# Interface chemistry of a minibinder against HypA

Target, the bacterial hydrogenase maturation factor HypA: MHEIAIVESIIDIVSAEMKKHNMTKLETIKLRIGEMSNIMLDALVFSFDVLSKETPLEGAKLIIETVLIKFRCKDCKIEFTIKDTFGICPECNGINCEIISGKELEIAELNGS

Starting minibinder, 74 residues: GVTVTIDDDGNIQLRRRRKFPVYPIEGEAEFARIFNQIFAALASGDEELARRLYAILARLARELLRRVREVRNQ

In silico complex, binder last:
Amino acid sequence: MHEIAIVESIIDIVSAEMKKHNMTKLETIKLRIGEMSNIMLDALVFSFDVLSKETPLEGAKLIIETVLIKFRCKDCKIEFTIKDTFGICPECNGINCEIISGKELEIAELNGS
Amino acid sequence: GVTVTIDDDGNIQLRRRRKFPVYPIEGEAEFARIFNQIFAALASGDEELARRLYAILARLARELLRRVREVRNQ
């Protein structure tokens, strides 16, 4: 759980992007956060609201897109989710599978003026 | 990269997909623990306790932010 450290990185990166593109008002920040991240989303939002005060990001809304865990069987090439199985191919019952999504921690979009 | 668009009303949209660094520090577990106490206070109807815990968390968040920046700059 690193909500404060995540917010610090958001503020640092977004402030730099706003300055680079002469953006003076930030309306939204879209984040992509994977299901496998151990992040308390409510704590993240709270921390952002508190820590963004008196910064160019003040008043901006966090929009959080949760990215589901997905696997791909390296033998069968099928993709599946944890609704099927966790890391075991539902077609061949093999364990030669890789995680292809669900670990994301990304800024996807900034919207402002 | 970053994609920048300006719409007809002059709004700026920046699209960027990349991972960003996280600088772990001590104290975030305590922050999370206190944050969860707010839910317990609200569930018990103790709005005054919840408000006080909120104020404590805001101060702690600012202290932790300073620590993150110190670690980042070392």
């Amino acid at each position: 759980m690193h909500e404060i450290a995540i917010v610090e990185s958001i503020i640092d990166i977004v402030s730099a992007e706003m300055k680079k593109h002469n953006m003076t008002k930030l309306e939204t920040i879209k984040l992509r956060i994977g299901e496998m991240s151990n992040i308390m989303l409510d704590a993240l939002v709270f921390s952002f609201d508190v820590l963004s005060k008196e910064t160019p990001l003040e008043g901006a809304k966090l929009i959080i897109e949760t990215v589901l865990i997905k696997f791909r069987c390296k033998d069968c090439k099928i993709e599946f989710t944890i609704k099927d199985t966790f890391g075991i191919c539902p077609e061949c019952n093999g364990i030669n599978c890789e995680i292809i999504s669900g670990k994301e921690l990304e800024i996807a979009e900034l919207n402002g003026s | 990269g970053v994609t920048v668009t300006i719409d007809d009303d002059g709004n700026i949209q920046l699209r960027r997909r990349r991972k960003f660094p996280v600088y772990p520090i001590e104290g975030e577990a305590e922050f999370a623990r206190i944050f969860n106490q707010i839910f317990a206070a609200l569930a018990s109807g103790d709005e005054e306790l919840a408000r006080r815990l909120y104020a404590i968390l805001a101060r702690l968040a600012r202290e932790l932010l300073r620590r993150v920046r110190e670690v980042r700059n070392q």

The site on HypA comprised its N-terminal residues, a helical surface running from E3 to H21 and from D42 to L51, and the C-terminal strand from L105 to S113. The binder consisted of two strands, a long loop and two helices.

All structures and outcomes here were computed, and none was measured in the laboratory. Each round mutated the parent, meaning the best design so far, and only an improvement replaced it.

## Round 1: N36W

Binder N36, in the first helix, became tryptophan. Its contacts were unknown, since the starting design could not be placed reliably on HypA. The mutation was predicted to be neutral and was not kept. The placement stayed uncertain despite the added aromatic surface.

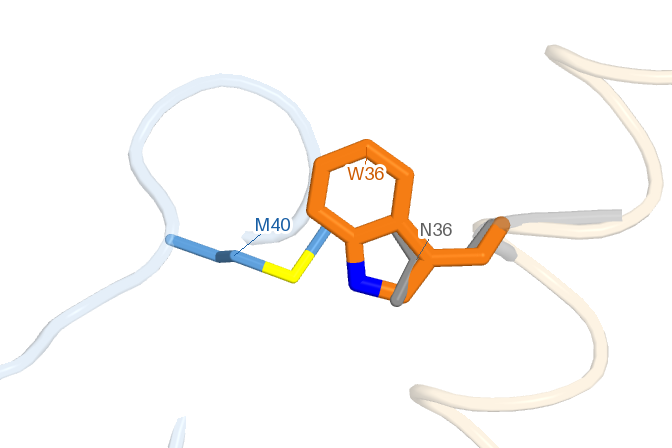
N36W near target M40, with the old side chain in gray, the new one in orange and target residues in blue. Dashes in these pictures mark polar contacts in a single prediction; only those that persist from model to model count as bonds in the text.

## Round 2: R16M

Methionine replaced binder R16, a loop residue with no assignable partners. This was predicted to stabilize the complex greatly, and the variant became the parent.

The binder now had a defined position, with M16 against target I107, A108 and L110 and its backbone hydrogen-bonded to that of A108. A flexible, uncharged side chain probably suited this nonpolar stretch of strand, where arginine would have been costly to bury.

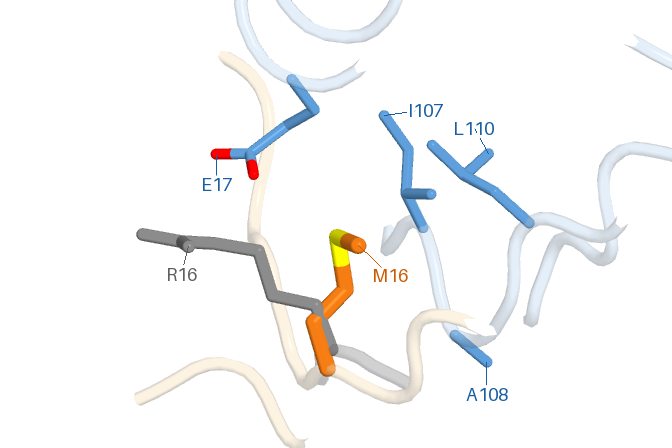
R16M with target E17, I107, A108 and L110.

## Round 3: F31V and A58K

Binder F31, in the first helix, touched target I4 and F46, while A58, in the second, met target V50. Changing them to valine and lysine was predicted to be severely damaging, so the parent stayed.

No reliable arrangement of the complex remained. Either losing the ring or putting a charge beside V50 could have been responsible, and this round did not separate them.

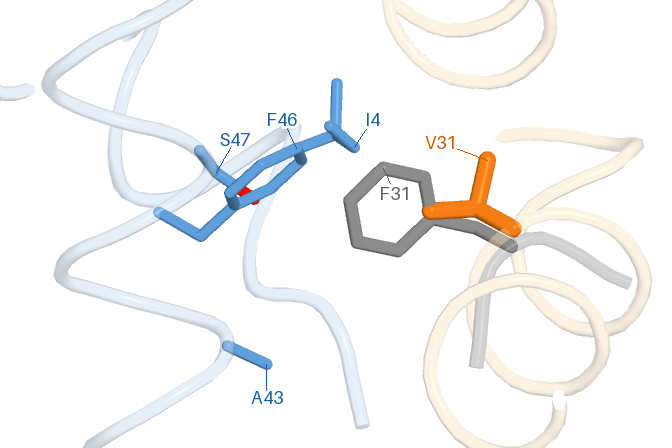
F31V with target I4, A43, F46 and S47.

## Round 4: E28S

Serine replaced binder E28, a first-helix residue that lay against target H2 and hydrogen-bonded to it, close to the like charge of E3. The mutation was expected to hurt and was dropped.

S28 instead contacted target M1 and bonded to its backbone. Glutamate's reach to H2 apparently outweighed any repulsion from E3.

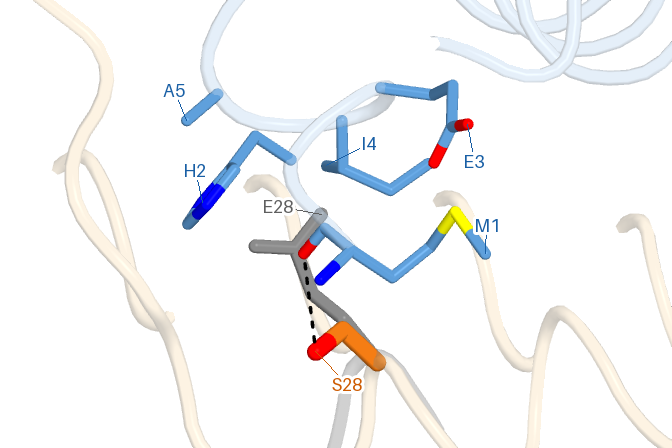
E28S with target residues M1 through A5.

## Round 5: A29G

Binder A29, in the first helix, had no consistent contact with HypA and was reduced to glycine. This was predicted to destabilize the complex greatly, and alanine was retained.

The variant had no dependable binding position. Direct contacts did not explain this, although glycine's flexibility may have loosened the helix that presented E28 and F31.

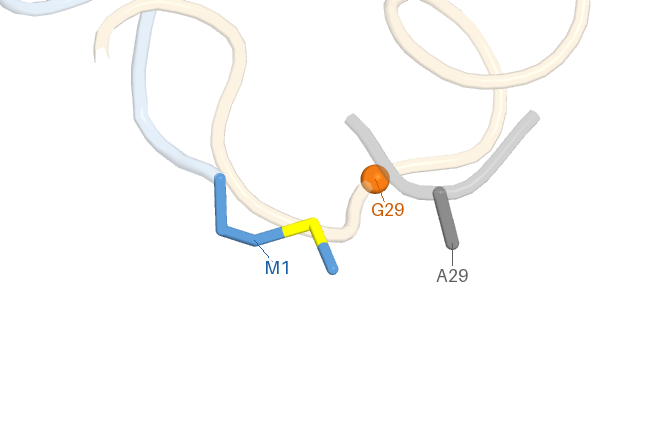
A29G laid onto the parent's pose, near target M1.

## Round 6: M16Y

Tyrosine replaced M16 in the binder loop, where methionine lay against target I107, A108 and L110. The exchange was predicted to be damaging and was not carried forward.

Y16 kept the backbone bond to A108 but traded the nonpolar contacts for target E17, and binder E28 lost its bond to H2. The rigid ring probably could not settle against the strand as methionine had.

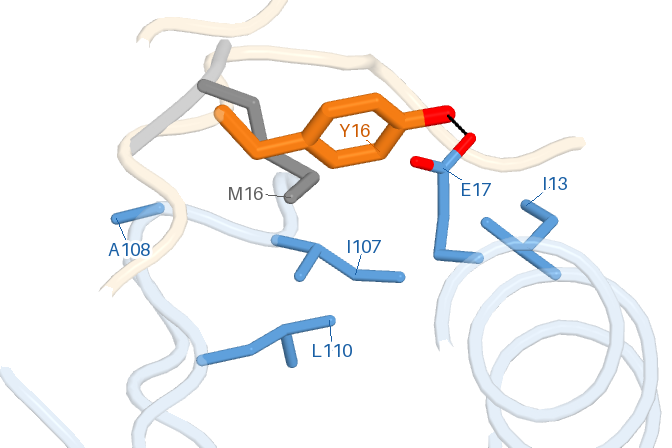
M16Y with target I13, E17, I107, A108 and L110.

## Round 7: F35L and L65R

Binder F35, in the first helix, covered target D42, A43 and F46, and L65, in the second, touched E8 and L51. Together, F35L and L65R were expected to hurt, and neither was kept.

L35 no longer reached D42, while R65 stayed by E8 but left L51. Binder F31, A58 and V68 also lost contact with target F46, V50 and A5, respectively. Both helices seemed to fit less closely, though neither mutation could be blamed alone.

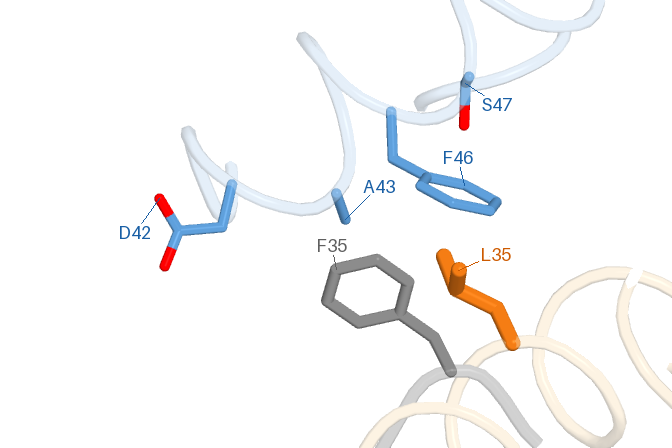
F35L with target D42, A43, F46 and S47.

## Round 8: A61L

Leucine replaced binder A61, which faced target L51 from the second helix. The mutation was predicted to be strongly destabilizing, leaving the parent in place.

L61 reached target I4, F46, S47 and V50 instead of L51, but binder F31 lost F46 and the loop lost contacts too. The larger side chain probably acted as a wedge where the helices needed a close approach.

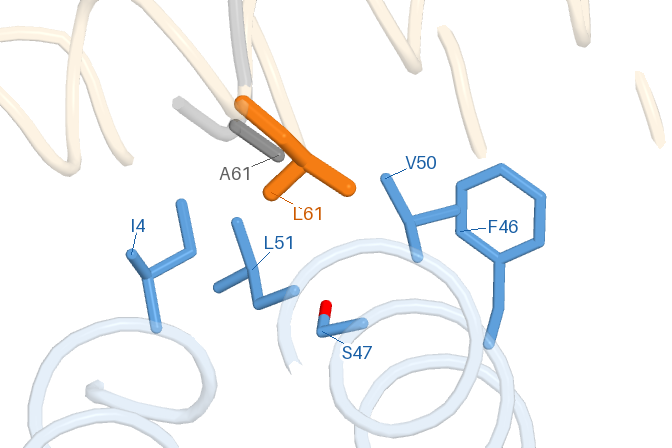
A61L with target I4, F46, S47, V50 and L51.

## Round 9: Q13Y

Binder Q13, on the second strand, touched target E109 and N111 and hydrogen-bonded to the latter. Tyrosine here was predicted to be tolerated, without a gain that would change the parent.

Y13 only rested against N111, but the backbone of binder I12 gained a bond to that residue and binder R15 met E109. These neighbors may have compensated.

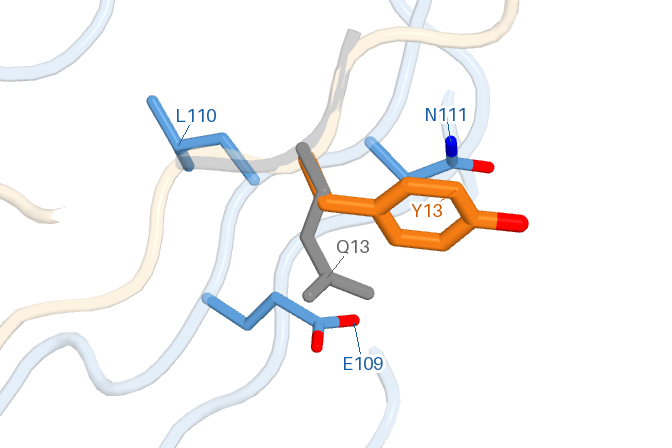
Q13Y with target E109, L110 and N111.

## Round 10: L14F

Phenylalanine replaced binder L14, a second-strand residue that contacted target H21, M23 and L110 and paired with the L110 backbone. This was predicted to destabilize the complex and was set aside.

F14 preserved those interactions and added target E17, so lost contacts were not the explanation. The ring may have fitted awkwardly, and binder R17 also moved near the like charge of target R32.

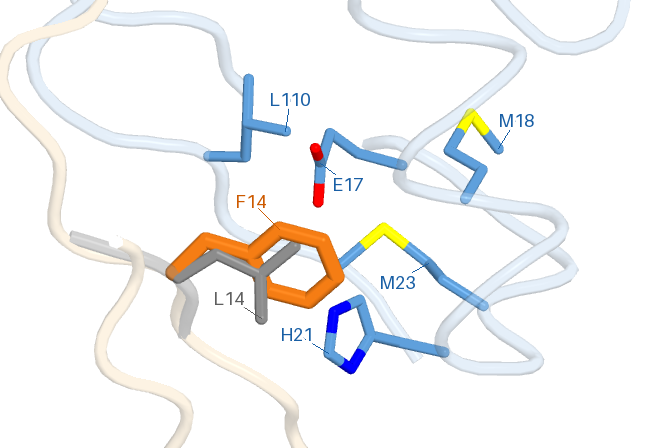
L14F with target E17, M18, H21, M23 and L110.

## Round 11: F31V

Binder F31, which bridged target I4 and F46 from the first helix, became valine with no accompanying mutation. The change was expected to hurt badly, and phenylalanine stayed.

V31 merely grazed I4 and did not reach F46, while binder F35 and V68 lost target D42 and A5. Valine was apparently too short to span the two target helices. It could have accounted for much of the loss in round 3, leaving the effect of A58K unresolved.

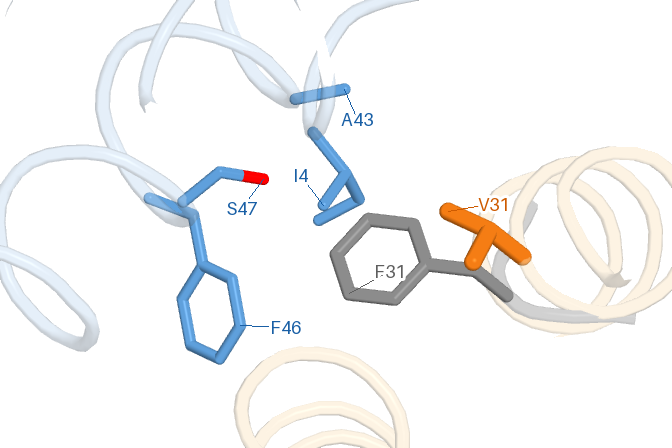
F31V with target I4, A43, F46 and S47.

## Round 12: V22H and A58Y

Binder V22, in the loop beside target H2, became histidine, and A58, in the second helix beside target V50, became tyrosine. The pair was predicted to be highly damaging and was discarded.

The binder could no longer be positioned with confidence. Both mutations added bulk at contact points, making crowding plausible at either.

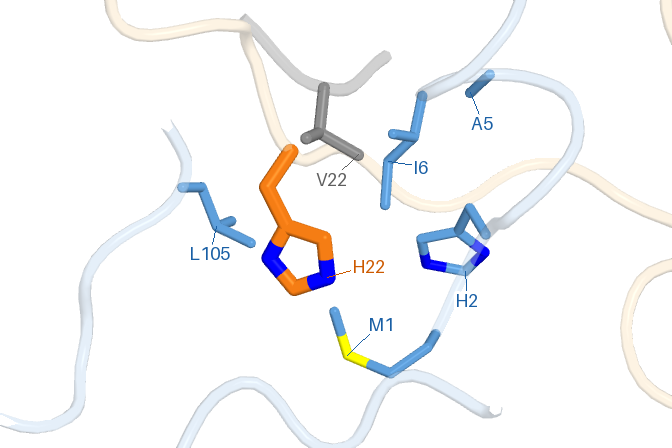
V22H with target M1, H2, A5, I6 and L105.

## Round 13: I12R and L14M

On the binder's second strand, I12 touched target M23 and S113, and L14 touched H21, M23 and L110. Arginine and methionine in their places were expected to make little difference, so the parent stood.

R12 exchanged its packing for a hydrogen bond to the H21 backbone, while M14 kept leucine's partners and added E17. The backbone bonds to target G112 and L110 survived, which may explain the tolerance.

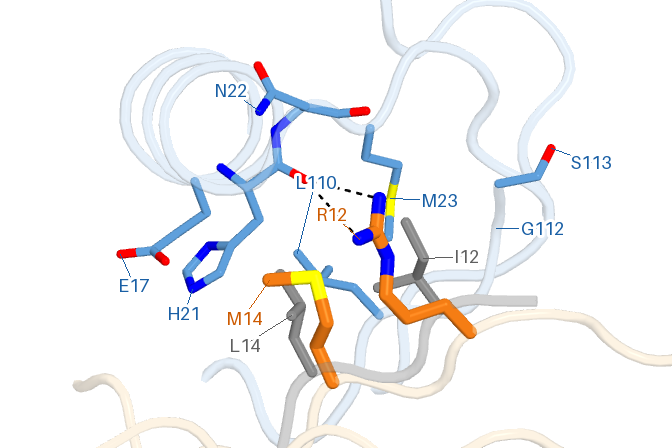
I12R and L14M with target E17, H21, M23, L110, G112 and S113.

## Round 14: M16R and A32I

Binder M16, the loop's contact with target I107, A108 and L110, reverted to arginine. A32, which brushed target M40 from the first helix, became isoleucine. The combination was predicted to destabilize the complex severely and was rejected.

The binding position was again undefined, as in the earlier designs with R16. That made the reversion the likelier cause, although A32I was not tested alone.

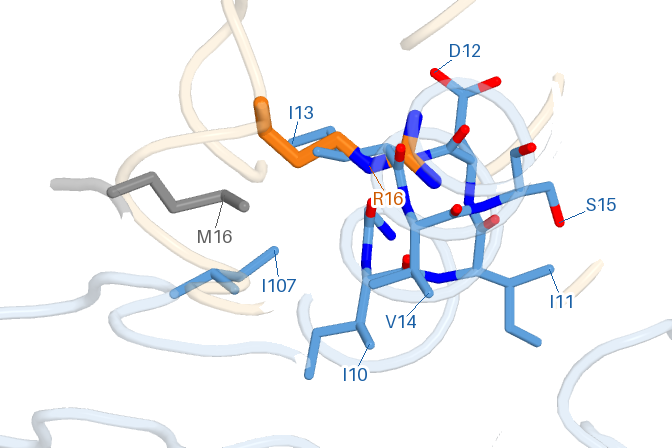
M16R laid onto the parent's pose, with target S9 through S15 and I107.

## Round 15: L14V and F20I

Valine replaced binder L14, on the strand facing target H21, M23 and L110. Isoleucine replaced loop residue F20, which touched target I6, S9 and L105 through I107. The pair was predicted to be advantageous and entered the parent.

V14 packed only against H21, and I20 exchanged S9 for I10, both keeping their backbone bonds. Binder M16, P21 and P24 gained contacts with target E17, S9 and H2, respectively. Smaller branched side chains may have let the strand and loop settle better, but their separate contributions were unknown.

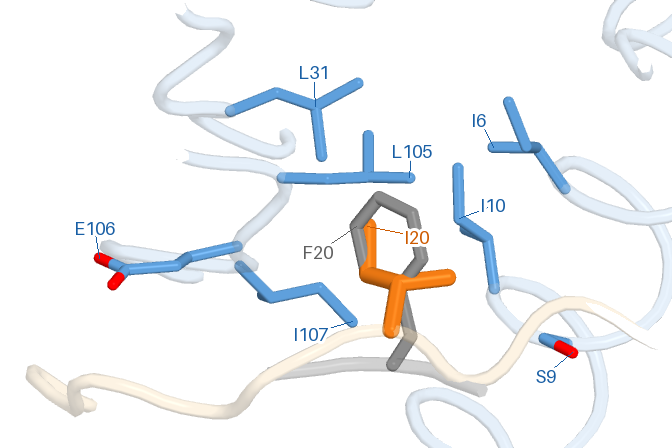
F20I with target I6, S9, I10 and L105 through I107.

## Round 16: I38Y

Binder I38, in the first helix, made no lasting contact with HypA and became tyrosine. This was expected to help substantially, and it was carried forward.

Y38 reached target F46, already contacted by binder F31 and F35. Elsewhere, binder R72 met target D12, although the E28 bond to H2 and the A58 contact with V50 lapsed. The longer aromatic side chain probably helped enclose F46.

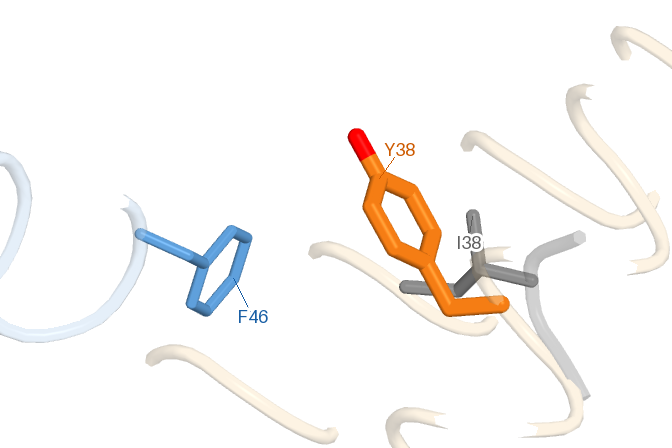
I38Y with target F46.

## Round 17: L64K

Lysine replaced binder L64, which rested on target I4 from the second helix. The mutation was predicted to be very damaging, and leucine was retained.

K64 still touched I4, but binder E28 lost its hydrogen bonds to the backbone of target E3 and I4 while regaining the one to H2. A charge beside nonpolar I4 was probably costly and may have disturbed this polar network.

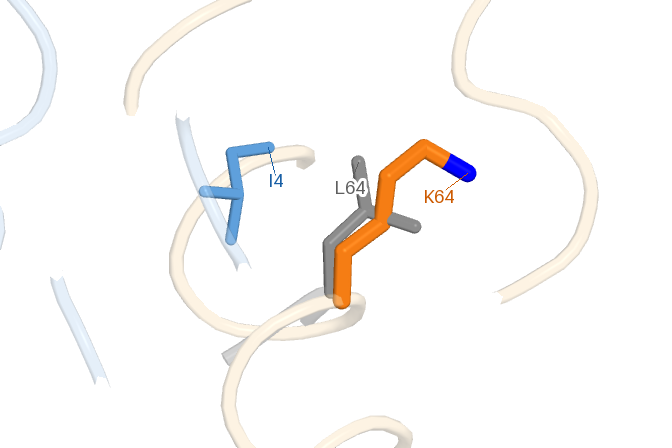
L64K with target I4.

## Round 18: F39R and L65A

Binder F39, in the first helix against target D42, became arginine. L65, in the second helix against target E8 and L51, became alanine. Together they were predicted to stabilize the complex, and both were kept.

R39 formed a salt bridge with D42, A65 retained L51 but not E8, and binder A58 regained target V50. Matching the acid with a positive charge was a plausible benefit, as was reducing bulk at position 65, but neither was isolated.

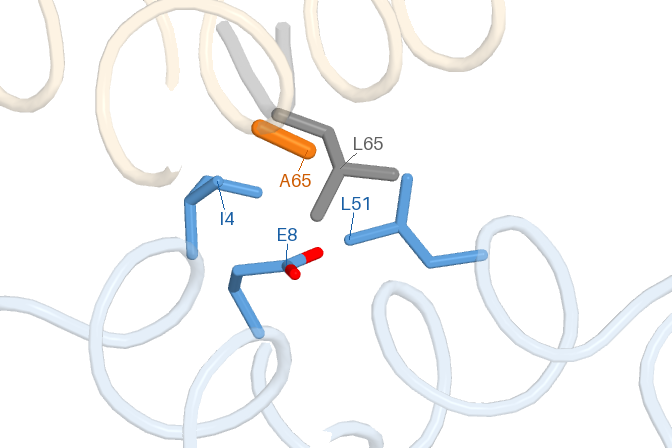
L65A with target I4, E8 and L51.

## Round 19: A29V

Binder A29, still without a regular target partner in the first helix, became valine. This was predicted to be tolerated but offered no advantage, so it was not adopted.

V29 likewise made no consistent contact, although neighboring E28 lost its bonds to the target backbone. Taken with A29G, this suggested that avoiding glycine's flexibility mattered more here than the exact side chain.

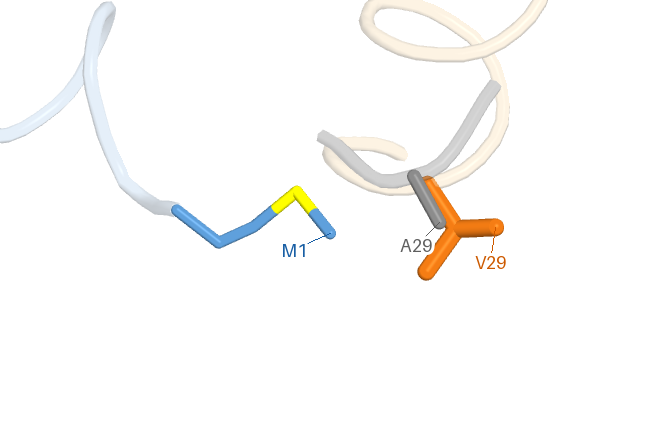
A29V near target M1.

## The best design and what HypA favored

The best design came from round 18 and carried L14V, R16M, F20I, I38Y, F39R and L65A. Its interface was modelled with confidence and was predicted to be far better than that of the start.

Final sequence: GVTVTIDDDGNIQVRMRRKIPVYPIEGEAEFARIFNQYRAALASGDEELARRLYAILARLARELARRVREVRNQ

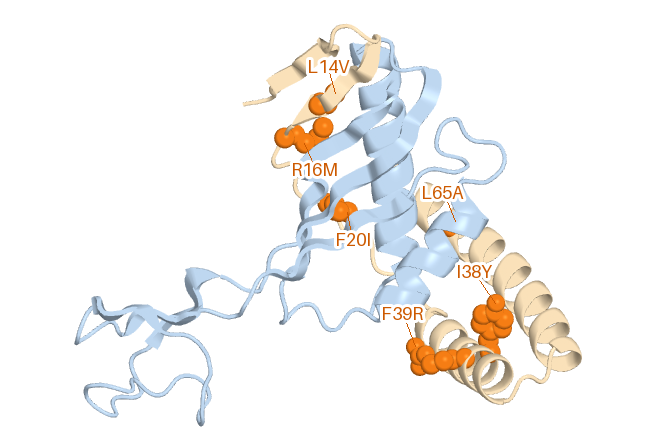
The final complex, with HypA in pale blue, the binder in pale orange and side chains that differ from the start as orange spheres.

Along HypA's C-terminal strand, the predictions favored backbone pairing through binder positions 12, 14, 16, 18 and 20. Flexible, nonpolar methionine at 16 was preferred over tyrosine and strongly over arginine. Valine at 14 and isoleucine at 20 were favored as a pair, whereas phenylalanine at 14 was disfavored. Positions 12 and 13 appeared more permissive.

On the helical surface, the predictions favored aromatic residues at binder positions 31 and 38, and possibly 35, around target F46, with leucine at 64 against I4 and a small alanine at 61 facing L51. Polar contacts bordered this patch: binder E28 bonded to the target's N-terminal residues, R39 paired with D42, and the unmutated R69 and R72 formed salt bridges in the acidic patch of E8 and D12.

The clearest predicted liabilities were positive charge at binder positions 16 or 64, bulk at 61, shorter side chains at 28 or 31, and glycine at 29. Larger residues at 22 and 58 also warranted caution, though they were tried only alongside other mutations.